The target was a bacterial DUF1059 domain-containing protein.

Target sequence: MAYSYRCRDYPGNEACPATFTAATEAEVMKHVELHGRIAHGEDPEQWSPEDRQQVQKLIRARPAGSPT

Starting antibody Fv, with each chain numbered sequentially: VH: EVQLVESGGGLVQPGGSLRLSCAASEFTLSNQRMSWVRQAPGKGLEWVSVILGSGITVYADSVKGRFTISRDSSKNTLYLQMNSLRAEDTAVYYCARESAMKGMFYWGQGTLVTVSS VL: DIQMTQPPSPLFASVGDRVTITCRASQSIDFFLAWYQQKPGKAPKLLIYKASRLHSGVPSRFSGSGSETEFTLTISSLQPDDFATYYCQQDYRLSRTFGQGTKVEIK

Here is the predicted structure of the unmutated complex.
């Protein structure tokens, strides 16, 4: 089981193509934090618990893809 | 202290060009999400364009193909190149610093662009 | 585009009044709604973001509420500094839209 996040799914980020996939939601969240800092000028240390929950709701569980 | 100062406004004829500048201080502009918003005299606010921290740009349909948002990191300055200007482009132009988490939380003072024959 | 509608301007009020300004979105914007204050000859200032969160430095007499399509800005006790025009703005789509503004005027 893997977890993924698409930056475009967060309201106001439709033009951002970034996607992150990792083994855990916690690791995906770390990628989202770094991406926010680098690509959007965000300060993740200032994100509220509600902001983090809104991001977490957009993280989707996915079956580990089979190689094709 | 003032974070954003717009300049470069003035009187220009229809079909002309003008470049607006927005000088930033007390923060580094290079990775910031920045917008231009305009306000025609006696009218409301209209979003014009945004540049993402990554460099991706998006435009309102009314200016697409005529306006170009850009920045120069060495001068810590945001630009709006306006070509093929029309009377309806007459407005005060504001630059704004924004965040997906907070919206447009800092605005410059604005610079007036008048397009008149 | 998402249309934002504010009631007709102006709204007349006196110092000390409780003032309520409404904003309606043409489709659900969840809670991604901001309020700005603008005085003549000045740039807008952010008051409220995400419908109800007070921006840093904004007096606590300002509050926001609502979700989906209907939103309210409230000034609990109007002060002389609060006579201004107030704009709502959807933050749900990158291509932002503003309401036409509601001007709060004396008396």
């Amino acid at each position: 089981m893997a977890y993924s996040y698409r930056c475009r799914d967060y309201p106001g980020n439709e033009a951002c193509p970034a996607t992150f996939t990792a083994a855990t939601e916690a690791e995906v969240m770390k990628h989202v934090e770094l991406h926010g800092r680098i690509a959007h000028g965000e300060d993740p240390e200032q994100w509220s618990p509600e902001d983090r929950q809104q991001v977490q709701k957009l993280i989707r569980a996915r079956p580990a893809g089979s190689p094709t | 202290e003032v974070q954003l100062v717009e300049s470069g406004g003035g009187l220009v004829q229809p079909g002309g060009s003008l470049r607006l500048s927005c000088a930033a201080s007390e923060f580094t502009l290079s990775n910031q999400r920045m917008s231009w918003v305009r306000q025609a005299p006696g009218k409301g606010l209209e979003w014009v364009s945004v540049i993402l921290g990554s460099g991706i740009t998006v435009y309102a349909d009314s200016v697409k193909g005529r306006f170009t948002i850009s920045r120069d990191s060495s001068k810590n300055t945001l630009y709006l190149q306006m070509n093929s200007l029309r009377a309806e482009d007459t407005a005060v132009y504001y630059c704004a610093r924004e965040s997906a988490m907070k919206g447009m939380f800092y605005w410059g003072q604005g610079t007036l662009v008048t397009v008149s024959s | 585009d998402i249309q934002m509608t504010q009631p007709p301007s102006p709204l007349f009020a006196s110092v000390g009044d409780r003032v309520t300004i409404t904003c309606r979105a043409s489709q659900s914007i969840d809670f991604f709604l901001a309020w700005y204050q603008q005085k003549p000859g000045k740039a807008p200032k952010l008051l409220i973001y995400k419908a109800s969160r007070l921006h840093s430095g904004v007096p606590s007499r300002f509050s926001g509420s609502g979700s989906e399509t209907e939103f309210t800005l409230t000034i609990s006790s109007l002060q002389p500094d609060d006579f201004a025009t107030y704009y709502c703005q959807q933050d749900y789509r990158l291509s932002r839209t503003f309401g036409q503004g509601t001007k709060v005027e004396i008396k």

Every structure and binding outcome here was predicted by computation, and none was measured.

## Mutant 1: light-chain 94

Light-chain Leu94Tyr replaced a leucine that packed on target Gly12 and hydrogen-bonded through its backbone to Glu14. The mutation likely made a looser binder than the parent, the best design so far. Tyrosine kept the hydrogen bond but packed on Glu14 instead of Gly12, so its ring may have fitted this loop less well.

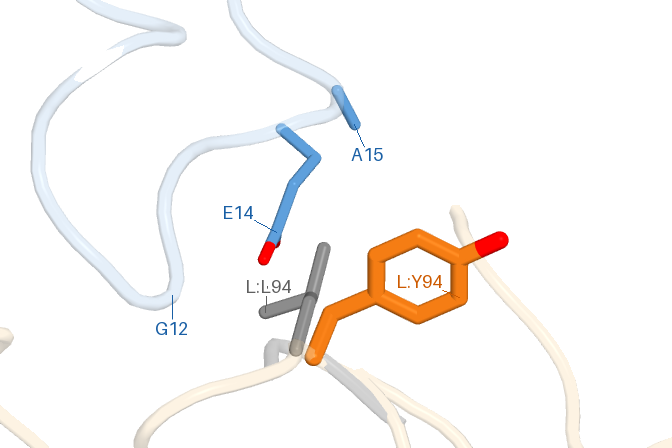
Light-chain Leu94Tyr beside target Gly12, Glu14 and Ala15, with the old side chain gray, the new one orange and the target blue. These views use one predicted model apiece and draw its polar contacts as dashes; the text counts only contacts that most of the models share.

## Mutant 2: light-chain 91

Light-chain Asp91Phe changed a CDR-L3 residue that only grazed target Pro11 and Gly12. The predicted outcome was an improvement in binding, and this mutant became the parent. Phenylalanine made no more contact, and heavy-chain Ser99 lost its hydrogen bond to target Glu42, so the contacts did not explain the gain. Removing a charge or supporting the binder's own loops may have helped.

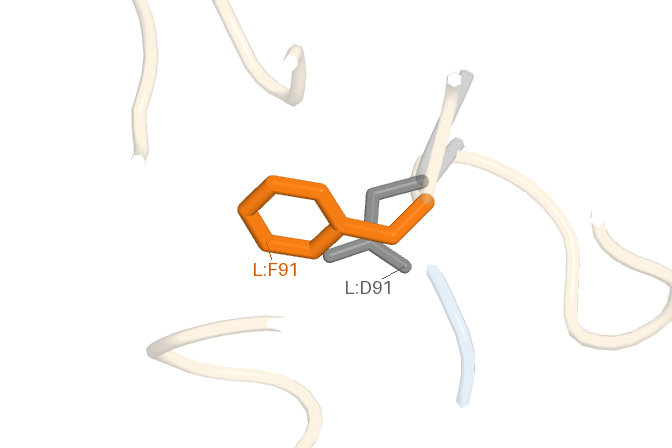
Light-chain Asp91Phe, with no target residue close enough to be drawn.

## Mutant 3: heavy-chain 52, light-chain 92

Heavy-chain Leu52Trp was paired with light-chain Tyr92Leu. Leu52 brushed target Ala39 and His40, while Tyr92 packed on Pro11 and shared a backbone hydrogen bond with Gly12. The mutant was predicted to engage the target far less tightly than the parent.

Leu92 kept both interactions, and Trp52 packed on target Asn13, Ala15, Cys16 and His40. However, heavy-chain Asn31 lost its bond to target Arg37, and light-chain Leu94 left Gly12. The bulky tryptophan may have gained contacts by displacing others, though neither mutation was tested alone.

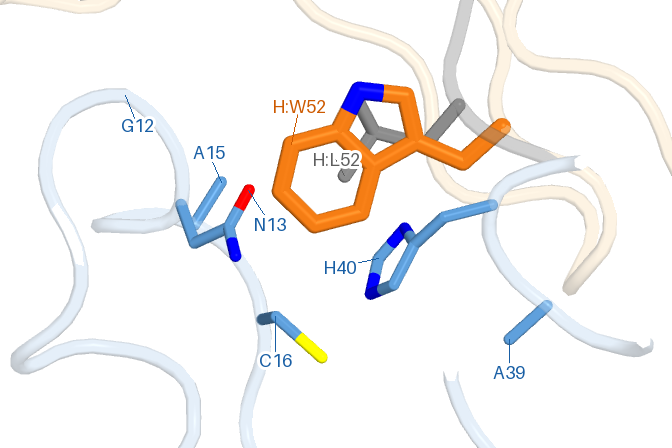
Heavy-chain Leu52Trp with target Asn13, Ala15, Cys16 and His40.

## Mutant 4: heavy-chain 52, light-chain 91

Heavy-chain Leu52Thr and light-chain Phe91Gln put polar side chains at two positions that scarcely met the target. Computation gave weaker binding. Thr52 had no stable contact and Gln91 stayed marginal, although heavy-chain Gln32 now packed on target Gly41. Lost hydrophobic bulk at either site could have been responsible.

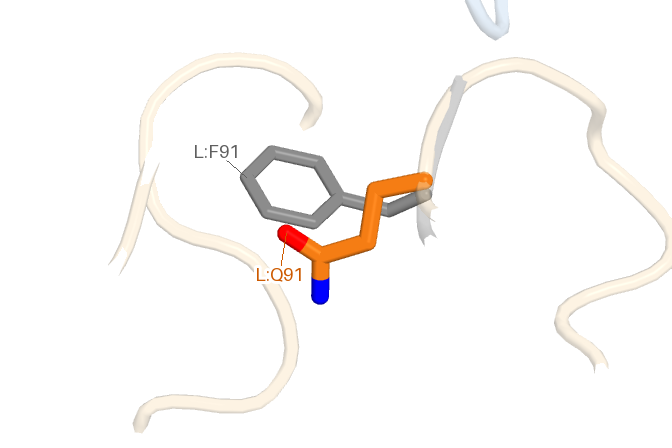
Light-chain Phe91Gln, with no target residue near enough to be shown.

## Mutant 5: heavy-chain 100, light-chain 91

Heavy-chain Ala100Gly removed a methyl group that packed on target Tyr10, and light-chain Phe91Asp restored the original residue near Pro11 and Gly12. The predicted effect on binding was unfavorable.

Gly100 made backbone hydrogen bonds to target His40 and Glu42, and heavy-chain Arg33 packed on His40. The Tyr10 packing disappeared, as did heavy-chain Ser54's bond to target Ala39. Undoing the earlier gain at position 91 could alone account for the decline.

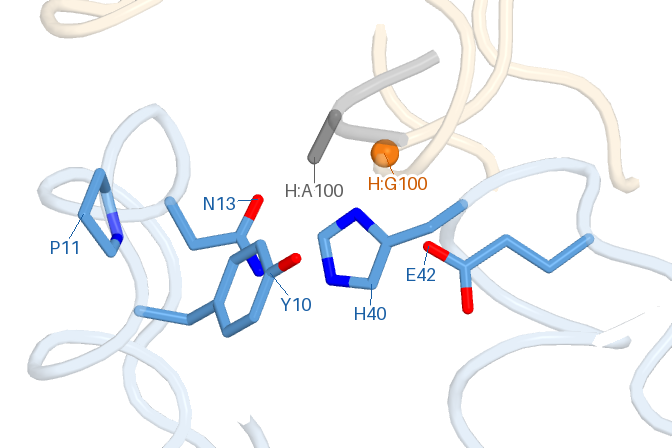
Heavy-chain Ala100Gly with target Tyr10, His40 and Glu42.

## Mutant 6: heavy-chain 33, light-chain 94

Heavy-chain Arg33His came with light-chain Leu94Phe. Arg33 hydrogen-bonded to target Asn13, His40 and the Gly12 backbone, while Leu94 lay against Gly12 and Glu14. Carrying both, the binder was predicted to be greatly impaired.

His33 reached only His40, and Phe94 packed on Glu14 and Ala15, leaving Gly12 as tyrosine had. Histidine was probably too short to bridge two target segments as arginine did, but the second mutation may have contributed.

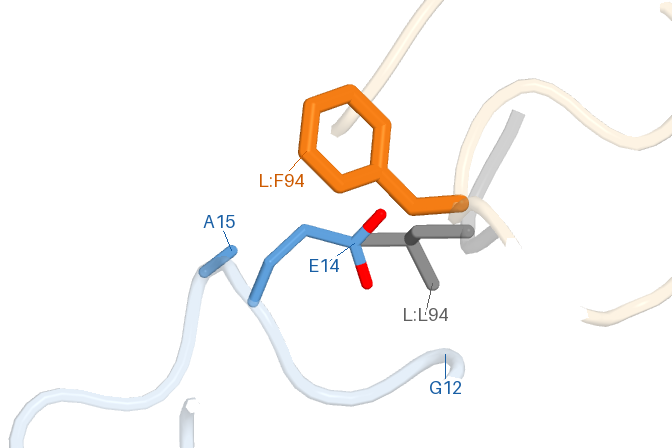
Light-chain Leu94Phe with target Gly12, Glu14 and Ala15.

## Mutant 7: heavy-chain 52, light-chain 53

Heavy-chain Leu52Val shortened a marginal residue, and light-chain Arg53Ile replaced an arginine that hydrogen-bonded to target Ser48 and formed a salt bridge with Asp51. Together they likely made a looser binder.

Neither new residue held a contact. Heavy-chain Arg33 also lost its bond to target His40, while heavy-chain Gln32 gained one to Gly41. Isoleucine cannot pair with a carboxylate, making the lost salt bridge a plausible cause.

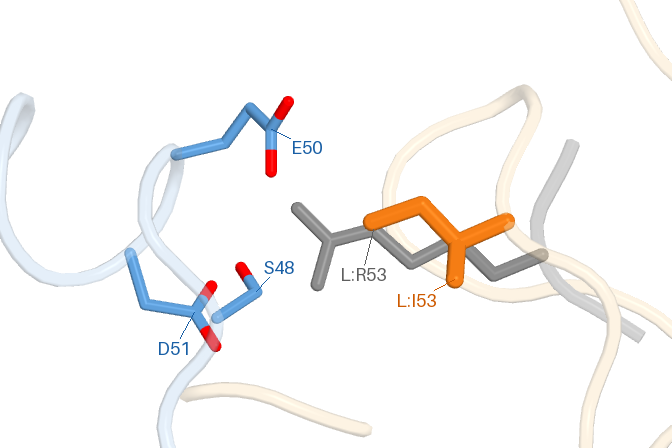
Light-chain Arg53Ile with target Ser48, Glu50 and Asp51.

## Mutant 8: heavy-chain 53 and 101, light-chain 92

Heavy-chain Gly53Arg and Met101Tyr were combined with light-chain Tyr92Arg. Gly53 bonded backbone to backbone with target Ala39, Met101 packed among Tyr10, Trp47 and Asp51, and Tyr92 lay on Pro11. The predicted outcome was a steep decline.

No reliable pose emerged, so new contacts could not be read. Arginine may have crowded the glycine's site, or a rigid ring may have failed to fit where flexible methionine had.

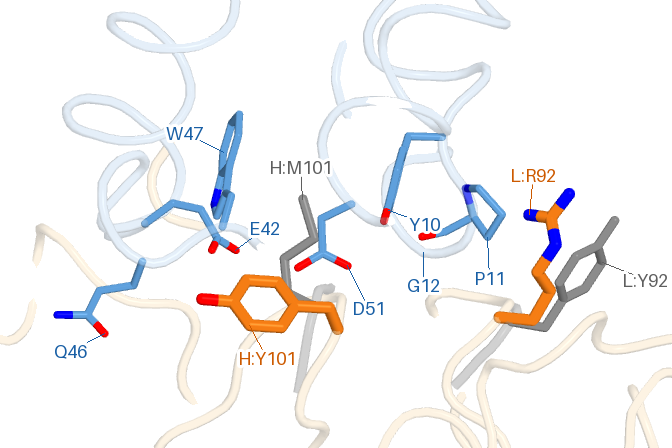
Heavy-chain Met101Tyr and light-chain Tyr92Arg, laid onto the parent's pose, with target Tyr10, Pro11, Trp47 and Asp51.

## Mutant 9: heavy-chain 56, light-chain 53 and 93

Heavy-chain Ile56Arg joined light-chain Arg53Gly and Arg93Ser. Ile56 packed on target Ala15 and Pro17, Arg53 held Ser48 and Asp51, and Arg93 only skimmed Gly12 and Glu14 in this parent. The mutant was expected to engage the target much less tightly.

Its placement was uncertain. Losing the Asp51 salt bridge and putting a charge against a nonpolar patch were both plausible costs.

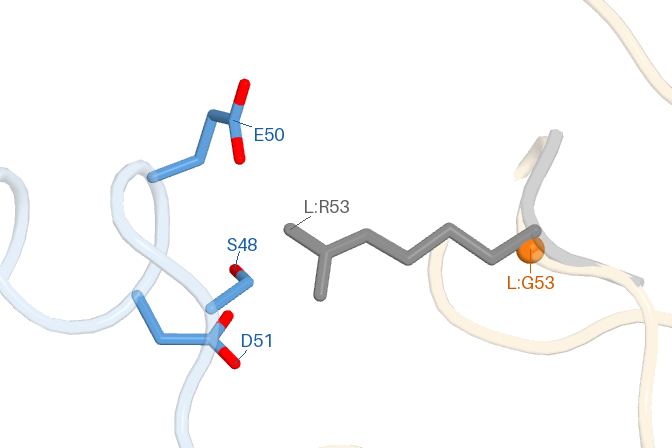
Light-chain Arg53Gly, laid onto the parent's pose, with target Ser48, Glu50 and Asp51.

## Mutant 10: heavy-chain 99, light-chain 93

Heavy-chain Ser99His and light-chain Arg93Asn changed residues in slight contact with target Glu42 and with Gly12 and Glu14, respectively. Computation gave weaker binding.

His99 hydrogen-bonded to the target's Gly41 backbone and packed on Glu42, heavy-chain Gln32 packed on Gly41, and Asn93 remained marginal. These added contacts did not explain the decline. Removing a positive charge near Glu14 may have mattered.

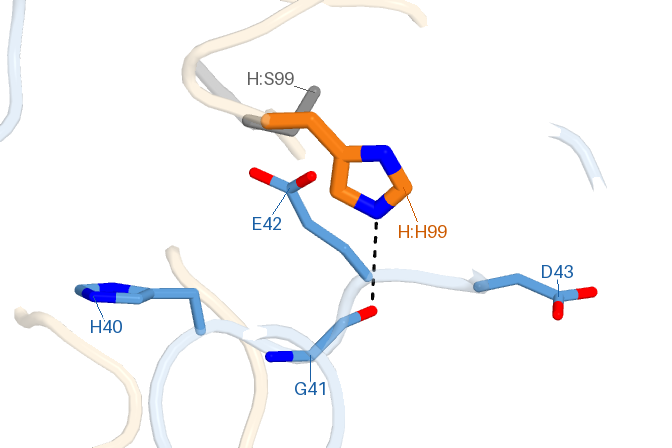
Heavy-chain Ser99His with target His40, Gly41, Glu42 and Asp43.

## Mutant 11: light-chain 50 and 93

Light-chain Lys50Leu accompanied the same light-chain Arg93Asn. Lys50 hydrogen-bonded to target Tyr10 and Gln54 and formed a salt bridge with Asp51. The predicted effect was strongly unfavorable.

No dependable pose was found. Because the previous mutant tolerated Asn93 well enough to keep a pose, suspicion fell on Leu50, which could supply none of lysine's polar interactions.

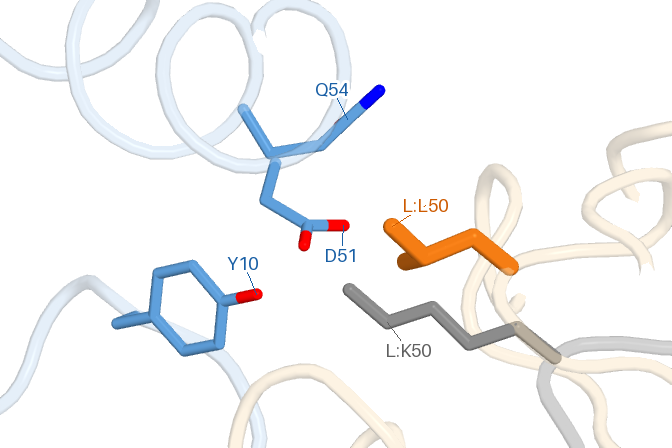
Light-chain Lys50Leu with target Tyr10, Asp51 and Gln54.

## Mutant 12: heavy-chain 31 and 52, light-chain 94

Heavy-chain Asn31Asp and Leu52Tyr came with light-chain Leu94Asn. Asn31 hydrogen-bonded to the backbones of target Arg37 and Gly41, Leu52 brushed Ala39 and His40, and Leu94 contacted Gly12 and Glu14. Carrying all three, the binder was predicted to be severely impaired.

The complex could not be modelled with confidence. Aspartate cannot donate a side-chain hydrogen bond to a backbone carbonyl, and Tyr52 may have crowded its site, but the effects were inseparable.

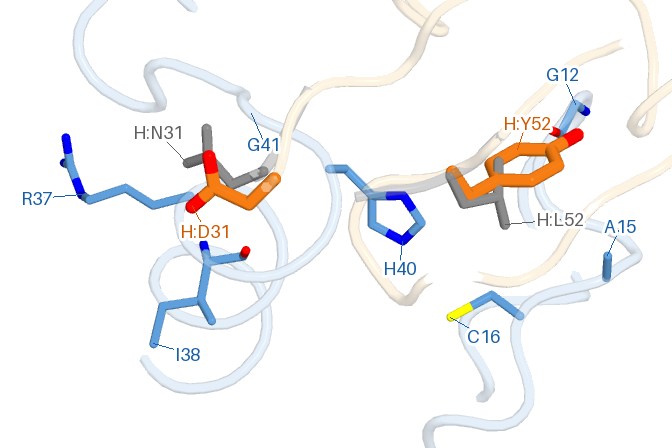
Heavy-chain Asn31Asp and Leu52Tyr, laid onto the parent's pose, with target Ala15, Cys16, Arg37, His40 and Gly41.

## Mutant 13: heavy-chain 54 and 99, light-chain 96

Heavy-chain Ser54Gln and Ser99Arg were combined with light-chain Arg96Lys. Ser54 shared a backbone hydrogen bond with target Ala39, while Ser99 and Arg96 just reached Glu42 and Gly12, respectively. The three likely made a tighter binder, which became the parent.

Arg99 bonded to the target's Gly41 backbone and packed on Gly41 and Glu42. Heavy-chain Met101 gained a backbone bond to Glu42, and light-chain Arg53 a salt bridge with Glu50. Gln54 lost the Ala39 bond, and Lys96 made no lasting contact. Histidine at 99 had made similar contacts, so arginine's charge near an acidic stretch may have helped, though no mutation was isolated.

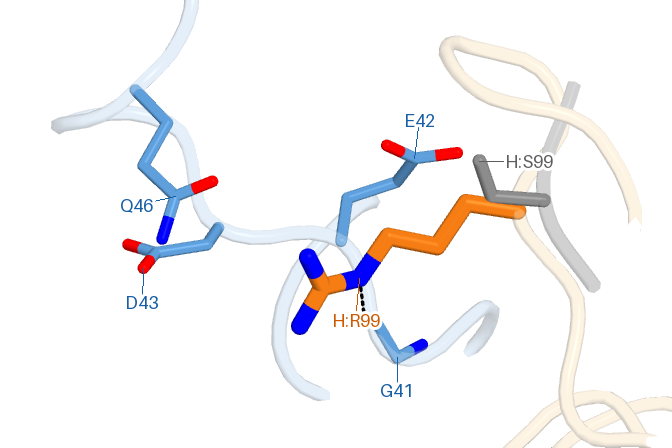
Heavy-chain Ser99Arg with target Gly41, Glu42, Asp43 and Gln46.

## Mutant 14: heavy-chain 31 and 100

Heavy-chain Asn31Tyr was paired with heavy-chain Ala100Tyr. Asn31 bonded to the backbones of target Arg37 and Gly41, while Ala100 packed on Tyr10 and bonded through its backbone to Glu42. The predicted outcome was an improvement, and both mutations were carried forward.

Tyr31 traded the Arg37 bond for packing on Ile38 and kept the Gly41 bond. Tyr100 kept its backbone bond and packed on Tyr10, Asn13, His40 and Glu42, while heavy-chain Arg33 gained packing on His40. The rings probably filled unused space, with their separate shares unknown.

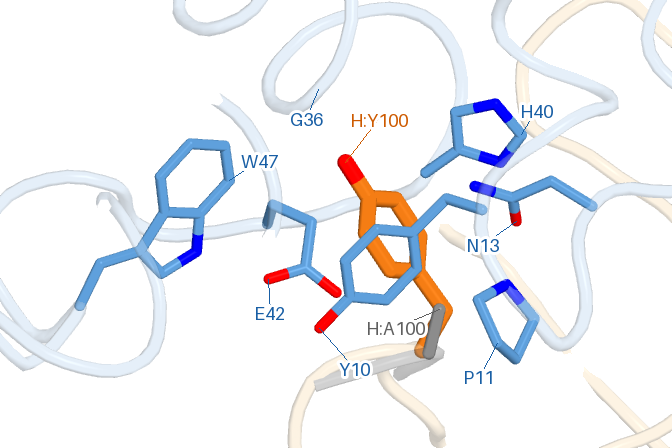
Heavy-chain Ala100Tyr with target Tyr10, Asn13, His40 and Glu42.

## Mutant 15: light-chain 32 and 94

Light-chain Phe32Tyr and Leu94Asn altered residues packed on target Tyr10 and Pro11 and on Gly12, respectively. The mutant was predicted to engage the target about as tightly as the parent, which was retained.

Tyr32 kept its packing and added a hydrogen bond to Tyr10. Asn94 kept the backbone bond to Glu14 and packed there instead of on Gly12. A gain and a loss may have cancelled, or both mutations may have been neutral.

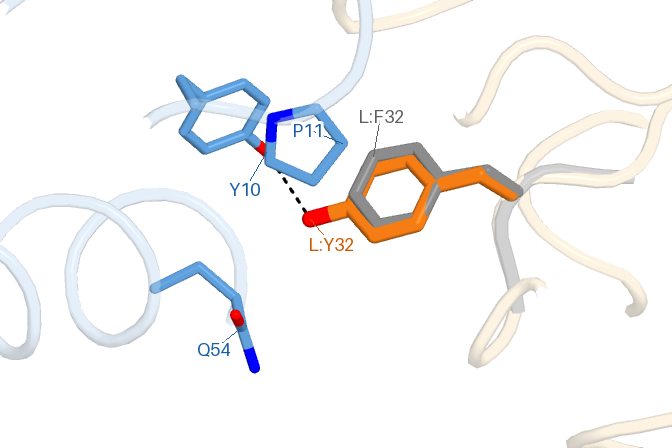
Light-chain Phe32Tyr with target Tyr10, Pro11 and Gln54.

## Mutant 16: heavy-chain 56 and 100, light-chain 91

Heavy-chain Ile56Pro and Tyr100Gln came with light-chain Phe91Leu. Ile56 packed on target Pro17, Tyr100 lay among Tyr10, Asn13, His40 and Glu42, and Phe91 grazed Pro11 and Gly12. Computation gave much weaker binding.

Pro56 packed on Ala15 instead, Leu91 stayed marginal, and light-chain Leu94 gained packing on Glu14 and Ala15. Gln100 contacted Tyr10, Pro11 and Gly12 and kept the backbone bond to Glu42, but lost the packing on Asn13, His40 and Glu42. That loss was a plausible cause, although proline may also have strained CDR-H2.

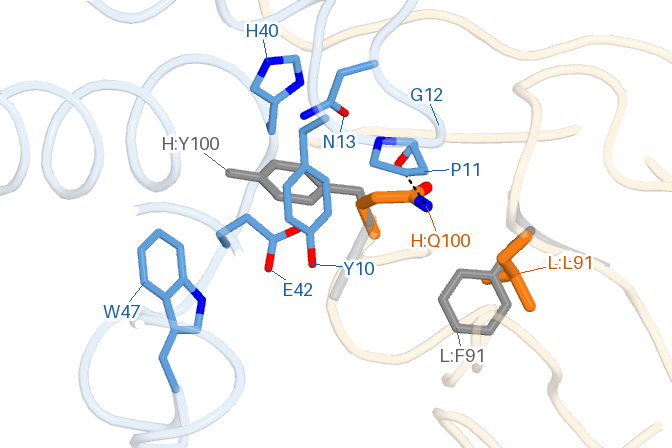
Heavy-chain Tyr100Gln and light-chain Phe91Leu with target Tyr10, Pro11, Gly12, Asn13, His40 and Glu42.

## The resulting design

Mutant 14 was the best overall, with a confidently modelled interface and far better predicted binding than the start. It carried heavy-chain Asn31Tyr, Ser54Gln, Ser99Arg and Ala100Tyr, with light-chain Asp91Phe and Arg96Lys.

Final sequence: VH: EVQLVESGGGLVQPGGSLRLSCAASEFTLSYQRMSWVRQAPGKGLEWVSVILGQGITVYADSVKGRFTISRDSSKNTLYLQMNSLRAEDTAVYYCARERYMKGMFYWGQGTLVTVSS VL: DIQMTQPPSPLFASVGDRVTITCRASQSIDFFLAWYQQKPGKAPKLLIYKASRLHSGVPSRFSGSGSETEFTLTISSLQPDDFATYYCQQFYRLSKTFGQGTKVEIK

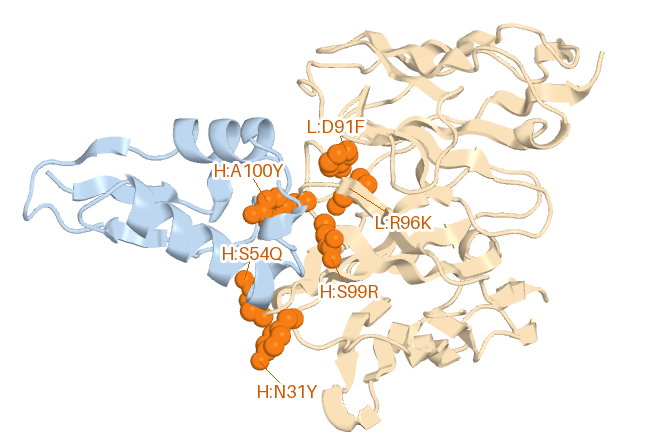
The final complex, with the target pale blue, the binder pale orange and side chains that differ from the start as orange spheres.

## What the predictions favored

On the heavy chain, the predictions favored tyrosine at 100 between target Tyr10 and His40, tyrosine at 31 against Ile38, and methionine at 101 beside Trp47. They also favored arginine at 33 bridging Asn13 and His40, arginine at 99 beside Gly41 and Glu42, glycine at 53 against Ala39, and isoleucine at 56 on Pro17.

On the light chain, they favored positive charges at 50 and 53 facing target Asp51, and at 93 near Glu14. Aromatic rings at 32 and 92 covered Pro11, and phenylalanine was preferred at 91 despite its slight contact.

Mutants fared worse when they removed those charges, put a ring at light-chain 94, or replaced heavy-chain Leu52 with something larger or smaller. Most of these preferences came from combined mutations and remained tentative, and extra contacts alone did not guarantee better predicted binding.